A nanobody and its variants against a DUF6881 protein

The starting design is a 115-residue nanobody that rests all three CDR loops against a DUF6881 domain-containing protein from Actinomycetes. Every structure and effect described here is computed, not measured.

Target sequence: MKYIKVLWKHDFENEPVLIYSEIGDDGYESRKVEVYRDGRHDFADEGGSSSGSTVLGEKPVPDLQSIADQGEFSPELIDLEEFERVWSRAHR

Starting design: QLQLVESGGGLVQAGGSMRLSCAASRNISNFALGWHRQAPGKQRELVAKIIGGDPYYADSVKGRFTISRDNTKNTVYLQMNSLKVEDTAVYYCAAIDKDDLTTYWGQGTQVTVSS

Predicted structure:
């Protein structure tokens, strides 16, 4: 399992600004939290549970350099503890 | 895979108008769509972006360029009016899939504005 936090740099009000992903050993997301400018937290998991419009990616997550090279994304590795805090926040 | 193909570029006189099209190989309703350009000797720059119905424009093109999309045709457009010589560049269509954290690019189309 690997955990990442991606800042998505944009000026739009109704799109997420932070994307947190739990990534399995097969490279696919198993859990995701999207955080909006107003502080809303929406989630999705591989079991089909979700809130808002959040969905898991259908392809393996690109490596961090490939994400960073896109310019609008700023990725970083995080640990399980940081992911679990955000996950818990999305379920309140 | 998403494939993007630009068309509509060419030669135009300063003060003229041109419309670029970008055809996508599948549904684009959930993508952040944009146009970028690269002039000779310069870095690629964002020209216009649209997410949902919300457009954004670089200051250099505000009031002159309009981005739009037709989801039924899987196509994004850039209407360029009041063209200037400094608008001369290769224009690229881009689509961002935030769910896969992936950006797709077209091959580019040349726009040349003559004085």
């Amino acid at each position: 399992m690997k955990y990442i936090k991606v800042l998505w740099k944009h000026d739009f009000e109704n799109e997420p600004v932070l994307i947190y992903s739990e990534i399995g050993d097969d490279g696919y997301e198993s859990r995701k939290v999207e955080v909006y400018r107003d502080g809303r937290h929406d989630f999705a998991d591989e079991g089909g549970s979700s809130s808002g419009s959040t969905v898991l990616g259908e392809k393996p997550v690109p490596d961090l350099q490939s994400i960073a090279d896109q310019g609008e994304f700023s990725p970083e590795l995080i640990d399980l503890e940081e992911f679990e805090r955000v996950w818990s926040r999305a379920h309140r | 895979q998403l494939q993007l193909v630009e068309s509509g570029g060419g030669l135009v006189q300063a003060g003229g108008s041109m419309r670029l099209s970008c055809a996508a190989s599948r549904n684009i309703s959930n993508f952040a769509l944009g146009w970028h350009r690269q002039a000779p000797g310069k870095q690629r720059e964002l020209v216009a972006k649209i997410i949902g119905g919300d457009p954004y424009y670089a200051d250099s093109v505000k009031g002159r360029f309009t981005i739009s999309r037709d989801n039924t045709k899987n196509t994004v457009y850039l209407q360029m009016n009041s063209l200037k010589v400094e608008d001369t560049a290769v224009y690229y269509c881009a689509a961002i899939d935030k769910d896969d954290l992936t950006t797709y690019w077209g091959q580019g189309t040349q726009v040349t504005v003559s004085s």

Numbering is sequential along each chain, not by an antibody scheme. CDR1 and CDR2 sit by the target's aromatic W8 and F12, while CDR3 reaches across strand residues V6, K32, E34 and F73 to the surrounding loops. From here on, residues belong to the binder unless marked as the target's.

Trial 1 applies I96R+T103P to the start. In CDR3, I96 lies against target E72 and F73, and T103 hydrogen-bonds to target Q70 through backbone and side chain. Predicted binding is much weaker. The binder shifts, R96 retains only target F73, P103 hardly reaches target Q70, and packing on target F12 and V6 is reduced. Proline lacks an amide hydrogen and arginine brings charge to a nonpolar contact, so either could be responsible.

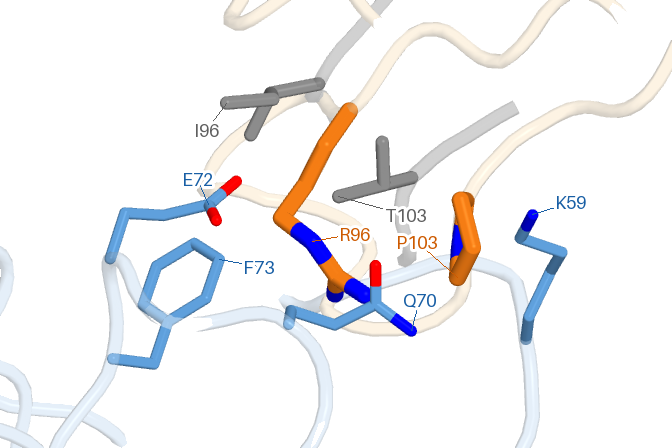
I96R+T103P near target Q70, E72 and F73, with old side chains gray, new ones orange and target residues blue. Here and below, any dashes link polar atoms that lie close in one sampled model; the text counts only contacts that most of the models share.

Trial 2, T103I, changes only the threonine bonded to target Q70. Predicted affinity is lower. Isoleucine preserves the backbone bond but not the side-chain one, and I96 loses touch with target E72, suggesting that the hydroxyl helps seat the loop.

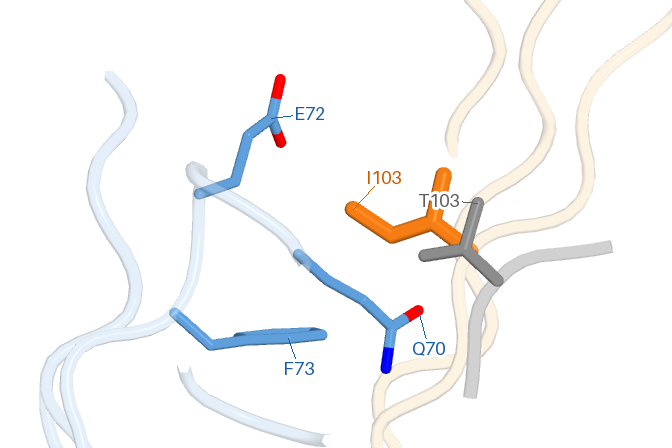
T103I beside target Q70, E72 and F73.

Trial 3 makes A32L in CDR1, where alanine touches target W8. The calculation strongly disfavors it. No reliable binding arrangement emerges, so contacts cannot supply a reason.

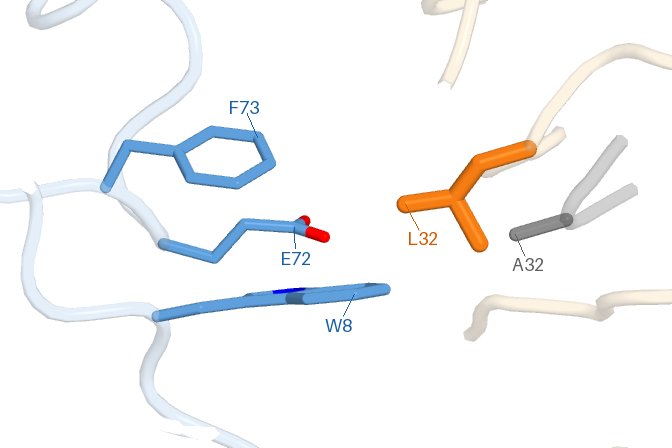
A32L with target W8, E72 and F73.

Trial 4 is K49R+I96Y. K49, in CDR2, rests on target F12 and forms a salt bridge with target E72, while I96 meets target E72 and F73. The pair underperforms badly in silico. R49 keeps the bridge, but both positions lose their aromatic partners, which may account for the decline.

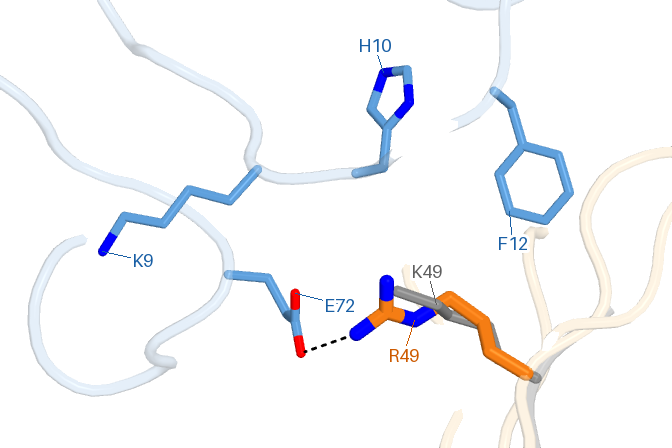
K49R near target H10, F12 and E72.

Trial 5, K49R+D100A, repeats the arginine and replaces a CDR3 aspartate that touches target K59 and hydrogen-bonds to the backbone of target E58. Predicted binding is about the same, and the start remains the running best. R49 now holds both of lysine's contacts, A100 merely grazes target P62, and D99 parts from target K32 and V55. Arginine thus seems tolerable, casting suspicion on I96Y in the previous trial.

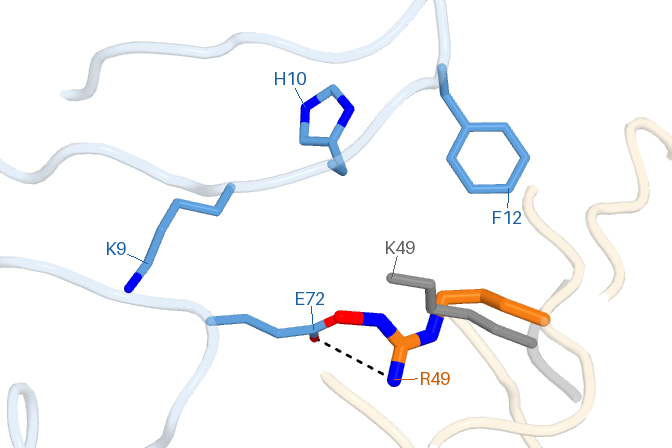
K49R with target K9, H10, F12 and E72.

Trial 6 introduces D54F+D99N. D54, in CDR2, touches target F12; D99, in CDR3, makes a backbone hydrogen bond to target K32 and lies against target V55, near the like charge of target E34. Predicted affinity is lower. The packing and hydrogen bond persist and the repulsion is gone, so the contacts leave the result unexplained.

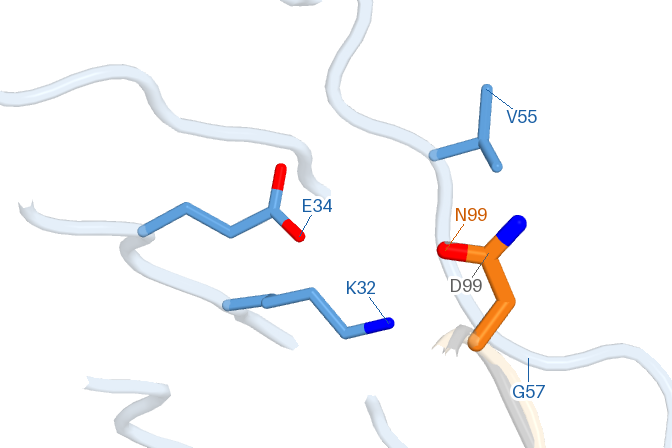
D99N among target K32, E34 and V55.

Trial 7, K98N, replaces a CDR3 lysine that lies along target W8 and P16 and pairs with target E34. Predicted binding is far weaker. The binder can no longer be placed with confidence, probably because short, neutral asparagine supplies neither lysine's hydrocarbon stem nor its charge.

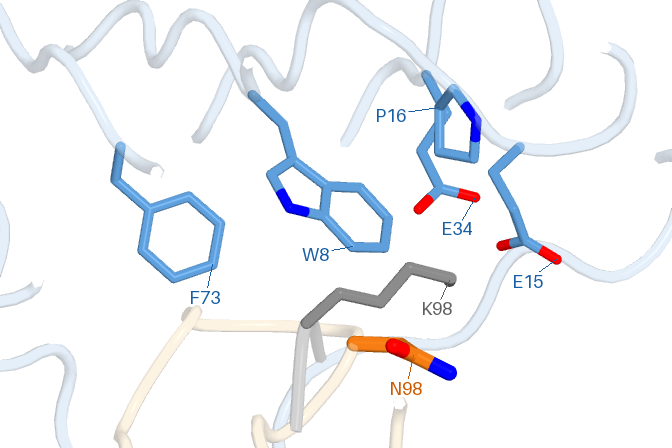
K98N laid onto the earlier design's pose, with target W8, P16 and E34.

Trial 8 combines D99F+L101M. D99 adjoins target K32 and V55, and L101 nestles among target V6, I67 and F73. This variant is heavily disfavored by the calculation. Its placement is uncertain, and although either side chain might fit poorly, their effects cannot be separated.

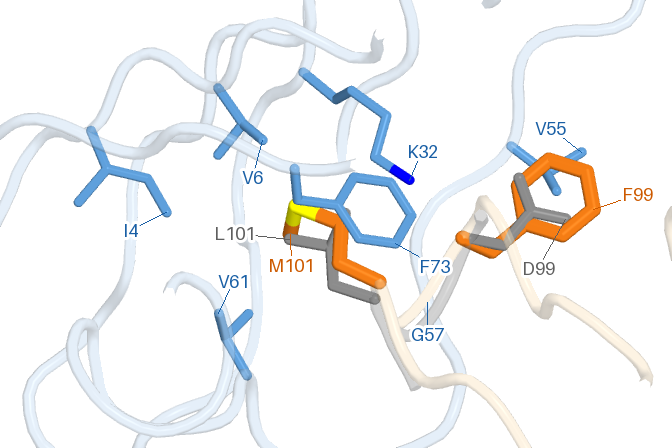
D99F+L101M with target V6, K32, V55 and F73.

Trial 9, D99E, lengthens the acid beside target K32, E34 and V55. It underperforms in silico. A salt bridge to target K32 replaces the backbone bond, but target E34 stays close and binder R26 approaches the like charge of target K59. The new ion pair apparently does not repay the rearrangement.

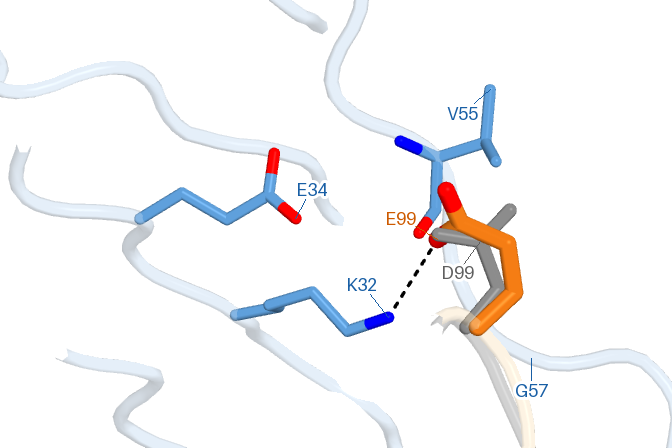
D99E beside target K32, E34 and V55.

Trial 10 makes I96K at the contact with target E72 and F73. Predicted affinity is much lower, and no dependable pose results. Together with the arginine and tyrosine variants, this suggests that the site suits a compact nonpolar residue despite the neighboring acid.

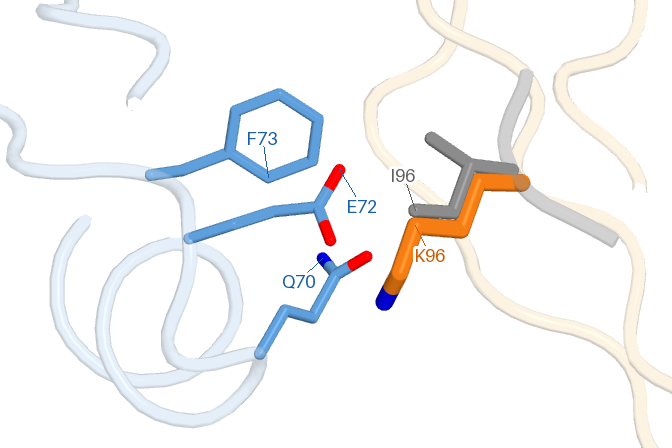
I96K near target Q70, E72 and F73.

Trial 11, D100E, lengthens the acid that meets target K59 and the backbone of target E58. Predicted binding is stronger, and this becomes the running best. E100 hydrogen-bonds to the backbone of both residues and lies against target G57 and K59. The extra methylene plausibly lets the carboxylate reach this loop's amide groups more fully.

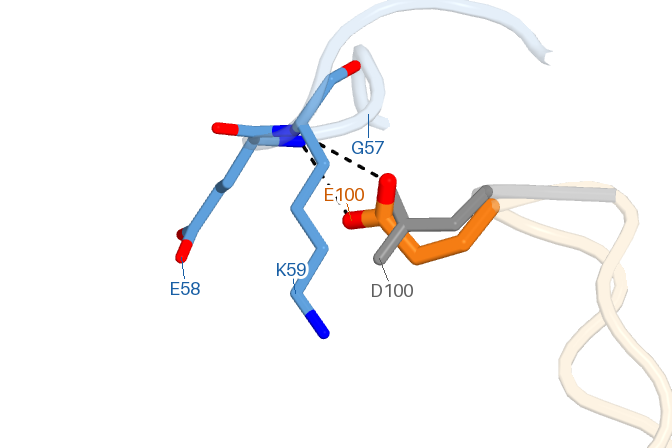
D100E along target G57, E58 and K59.

Trial 12 adds I51N in CDR2, where isoleucine touches target W8, F12 and E15. The calculation disfavors it relative to the running best. Asparagine keeps target F12 and hydrogen-bonds to target E72 but gives up the other contacts, so nonpolar coverage seems worth more here than a polar link.

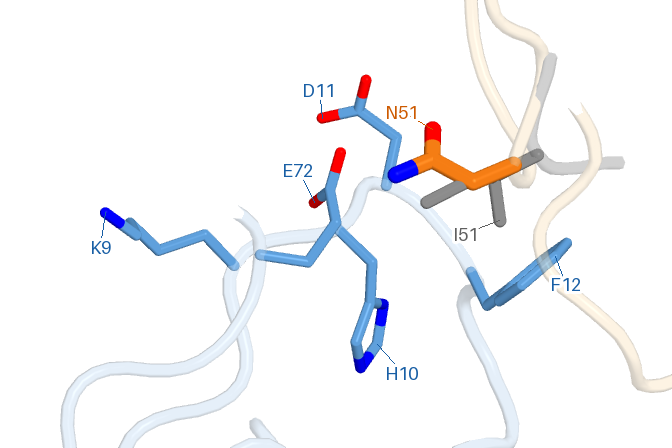
I51N with the old binder laid onto the new pose, near target D11, F12 and E72.

Trial 13, E100Y, replaces the glutamate lying along target G57 to K59. Predicted affinity is far lower. No trustworthy pose is found; an aromatic ring presumably cannot reproduce the carboxylate's backbone bonds and may crowd the loop.

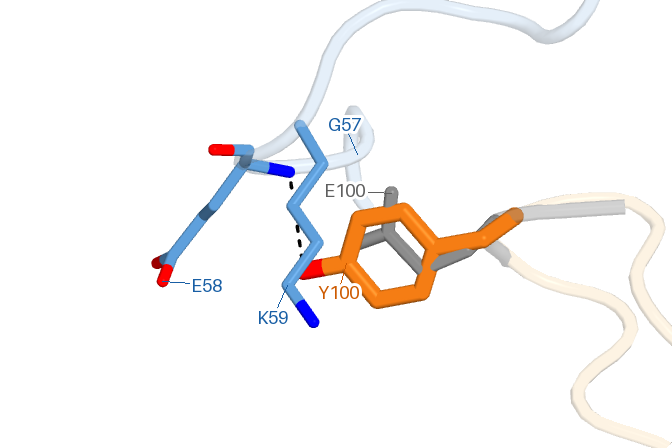
E100Y beside target G57, E58 and K59.

Trial 14, E100W+L101V, changes that same glutamate and the leucine among target V6, I67 and F73. The variant underperforms severely in silico, with its position unresolved. Excess bulk at 100 and too little reach at 101 are both plausible causes.

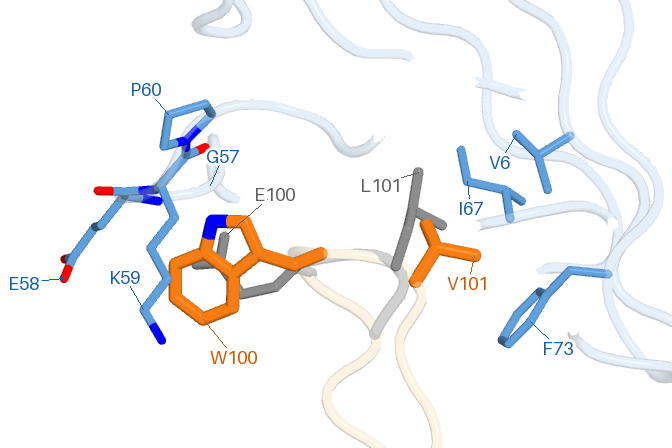
E100W+L101V with target V6, E58, K59, I67 and F73.

Trial 15 makes L101T alone, at the leucine held by target V6, I67 and F73. Predicted binding is much weaker. Threonine keeps the latter two contacts and the backbone bond to target Q70, but falls short of target V6. A small polar residue probably leaves this hydrophobic pocket underfilled.

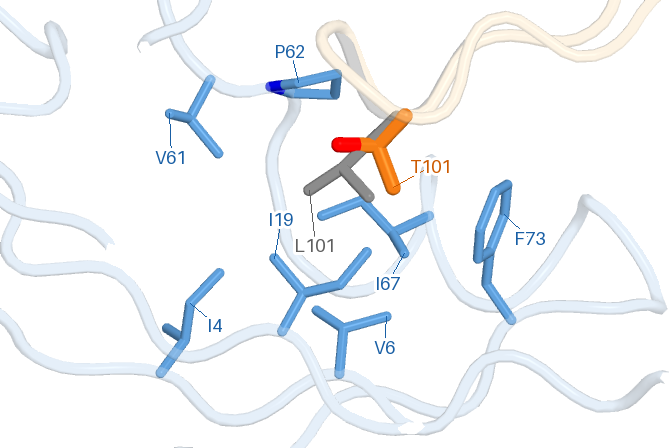
L101T among target V6, I67 and F73.

Trial 16 is A32E, at an alanine that only brushes target W8 in the running best. The calculation favors the mutation, and it is carried forward. Glutamate lies against target W8 and F12, although it nears the like charge of target E72 and I51 loses target W8. Reach combined with a polar tip may help, since the added bulk of leucine did not.

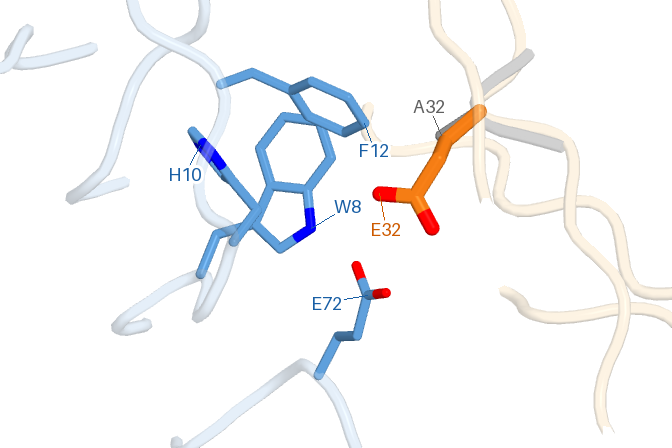
A32E near target W8, F12 and E72.

Trial 17, E32T, replaces that glutamate on target W8 and F12. Predicted affinity is lower. Threonine escapes the repulsion but touches only target F12, consistent with a benefit from the longer polar chain.

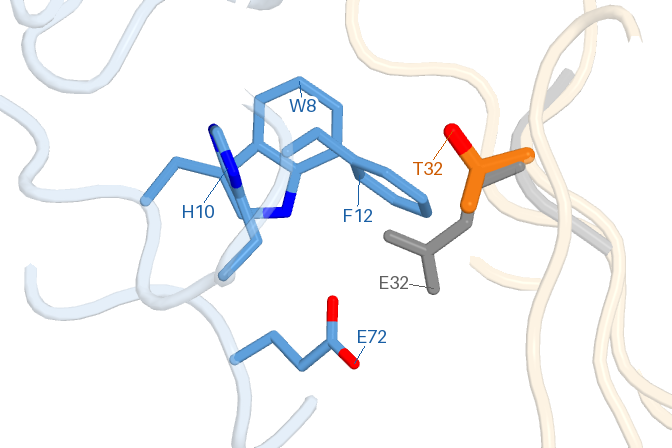
E32T near target W8, F12 and E72.

Trial 18 makes Y56H in CDR2, where tyrosine touches and hydrogen-bonds to target D11. Predicted binding is essentially unchanged, so tyrosine stays. Histidine loses the bond but contacts target F12 as well as D11, perhaps an even exchange.

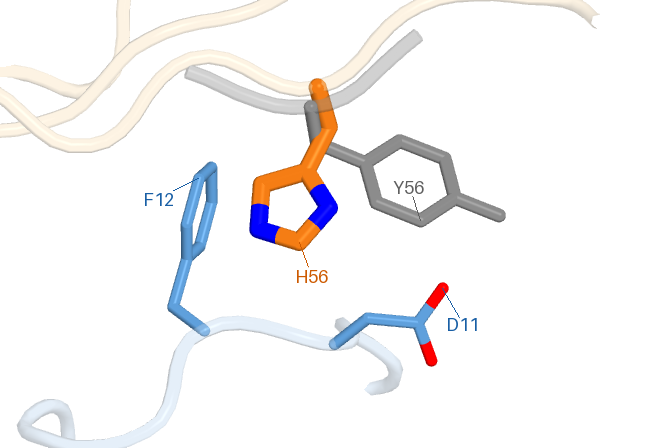
Y56H beside target D11 and F12.

Trial 19 is Y56K+T102R. Y56 bonds to target D11, while T102, in CDR3, only skims target P62, Q70 and F73. The pair outperforms the running best in silico and is kept. K56 touches target D11 and F12, and R102 lies against target K59 and P62 while hydrogen-bonding to the backbone of target P60. K49 gains a salt bridge to target D11, and E32 loses target W8. Added positive charge may suit this acidic target, and arginine's reach may help, but neither mutation can be credited alone.

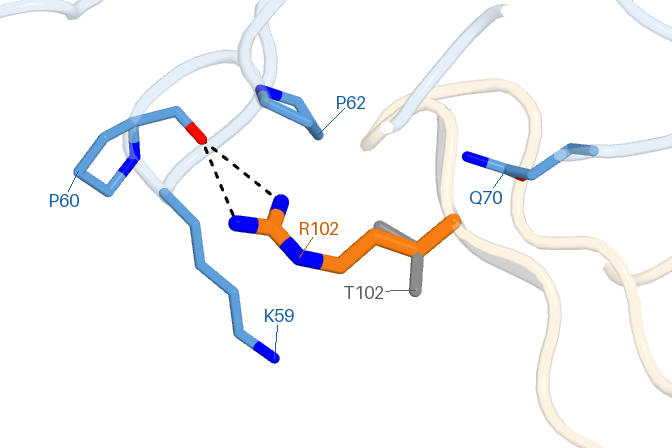
T102R with target K59, P60, P62 and Q70.

The best design of the series carries A32E+Y56K+D100E+T102R. Its predicted binding is far stronger than that of the start, and its interface is modelled with confidence.

Final design: QLQLVESGGGLVQAGGSMRLSCAASRNISNFELGWHRQAPGKQRELVAKIIGGDPKYADSVKGRFTISRDNTKNTVYLQMNSLKVEDTAVYYCAAIDKDELRTYWGQGTQVTVSS

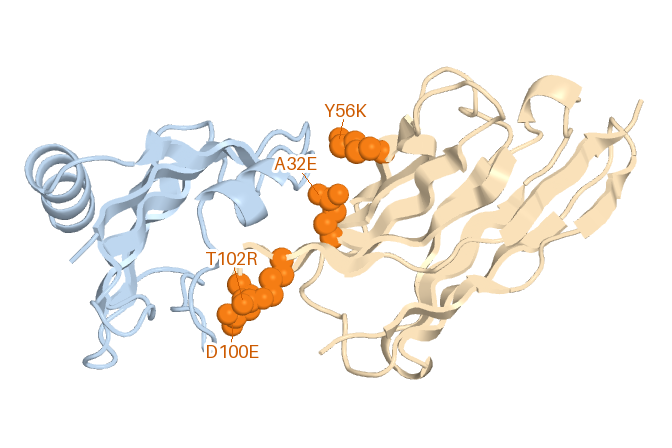
The final complex, with the target pale blue, the binder pale orange and side chains that differ from the start as orange spheres.

Against this target, the predictions favor an interface carried by CDR3: isoleucine at 96 against target F73, leucine at 101 reaching target V6, and lysine at 98 spanning target W8 and E34. Around these, they favor aspartate at 99, glutamate at 100 for the backbone of target E58 and K59, and threonine at 103 for target Q70. Near target F12, they prefer nonpolar I51 and the long, polar E32, with a basic residue retained at 49 opposite target E72. K56 and R102 are favored as a pair.

The calculations argue against charged or aromatic residues at 96, shorter side chains at 98 or 101, aromatic rings at 100, leucine at 32 and loss of the hydroxyl at 103. As D99E and I51N suggest, a new salt bridge or hydrogen bond need not raise predicted affinity when it comes at the expense of the existing fit.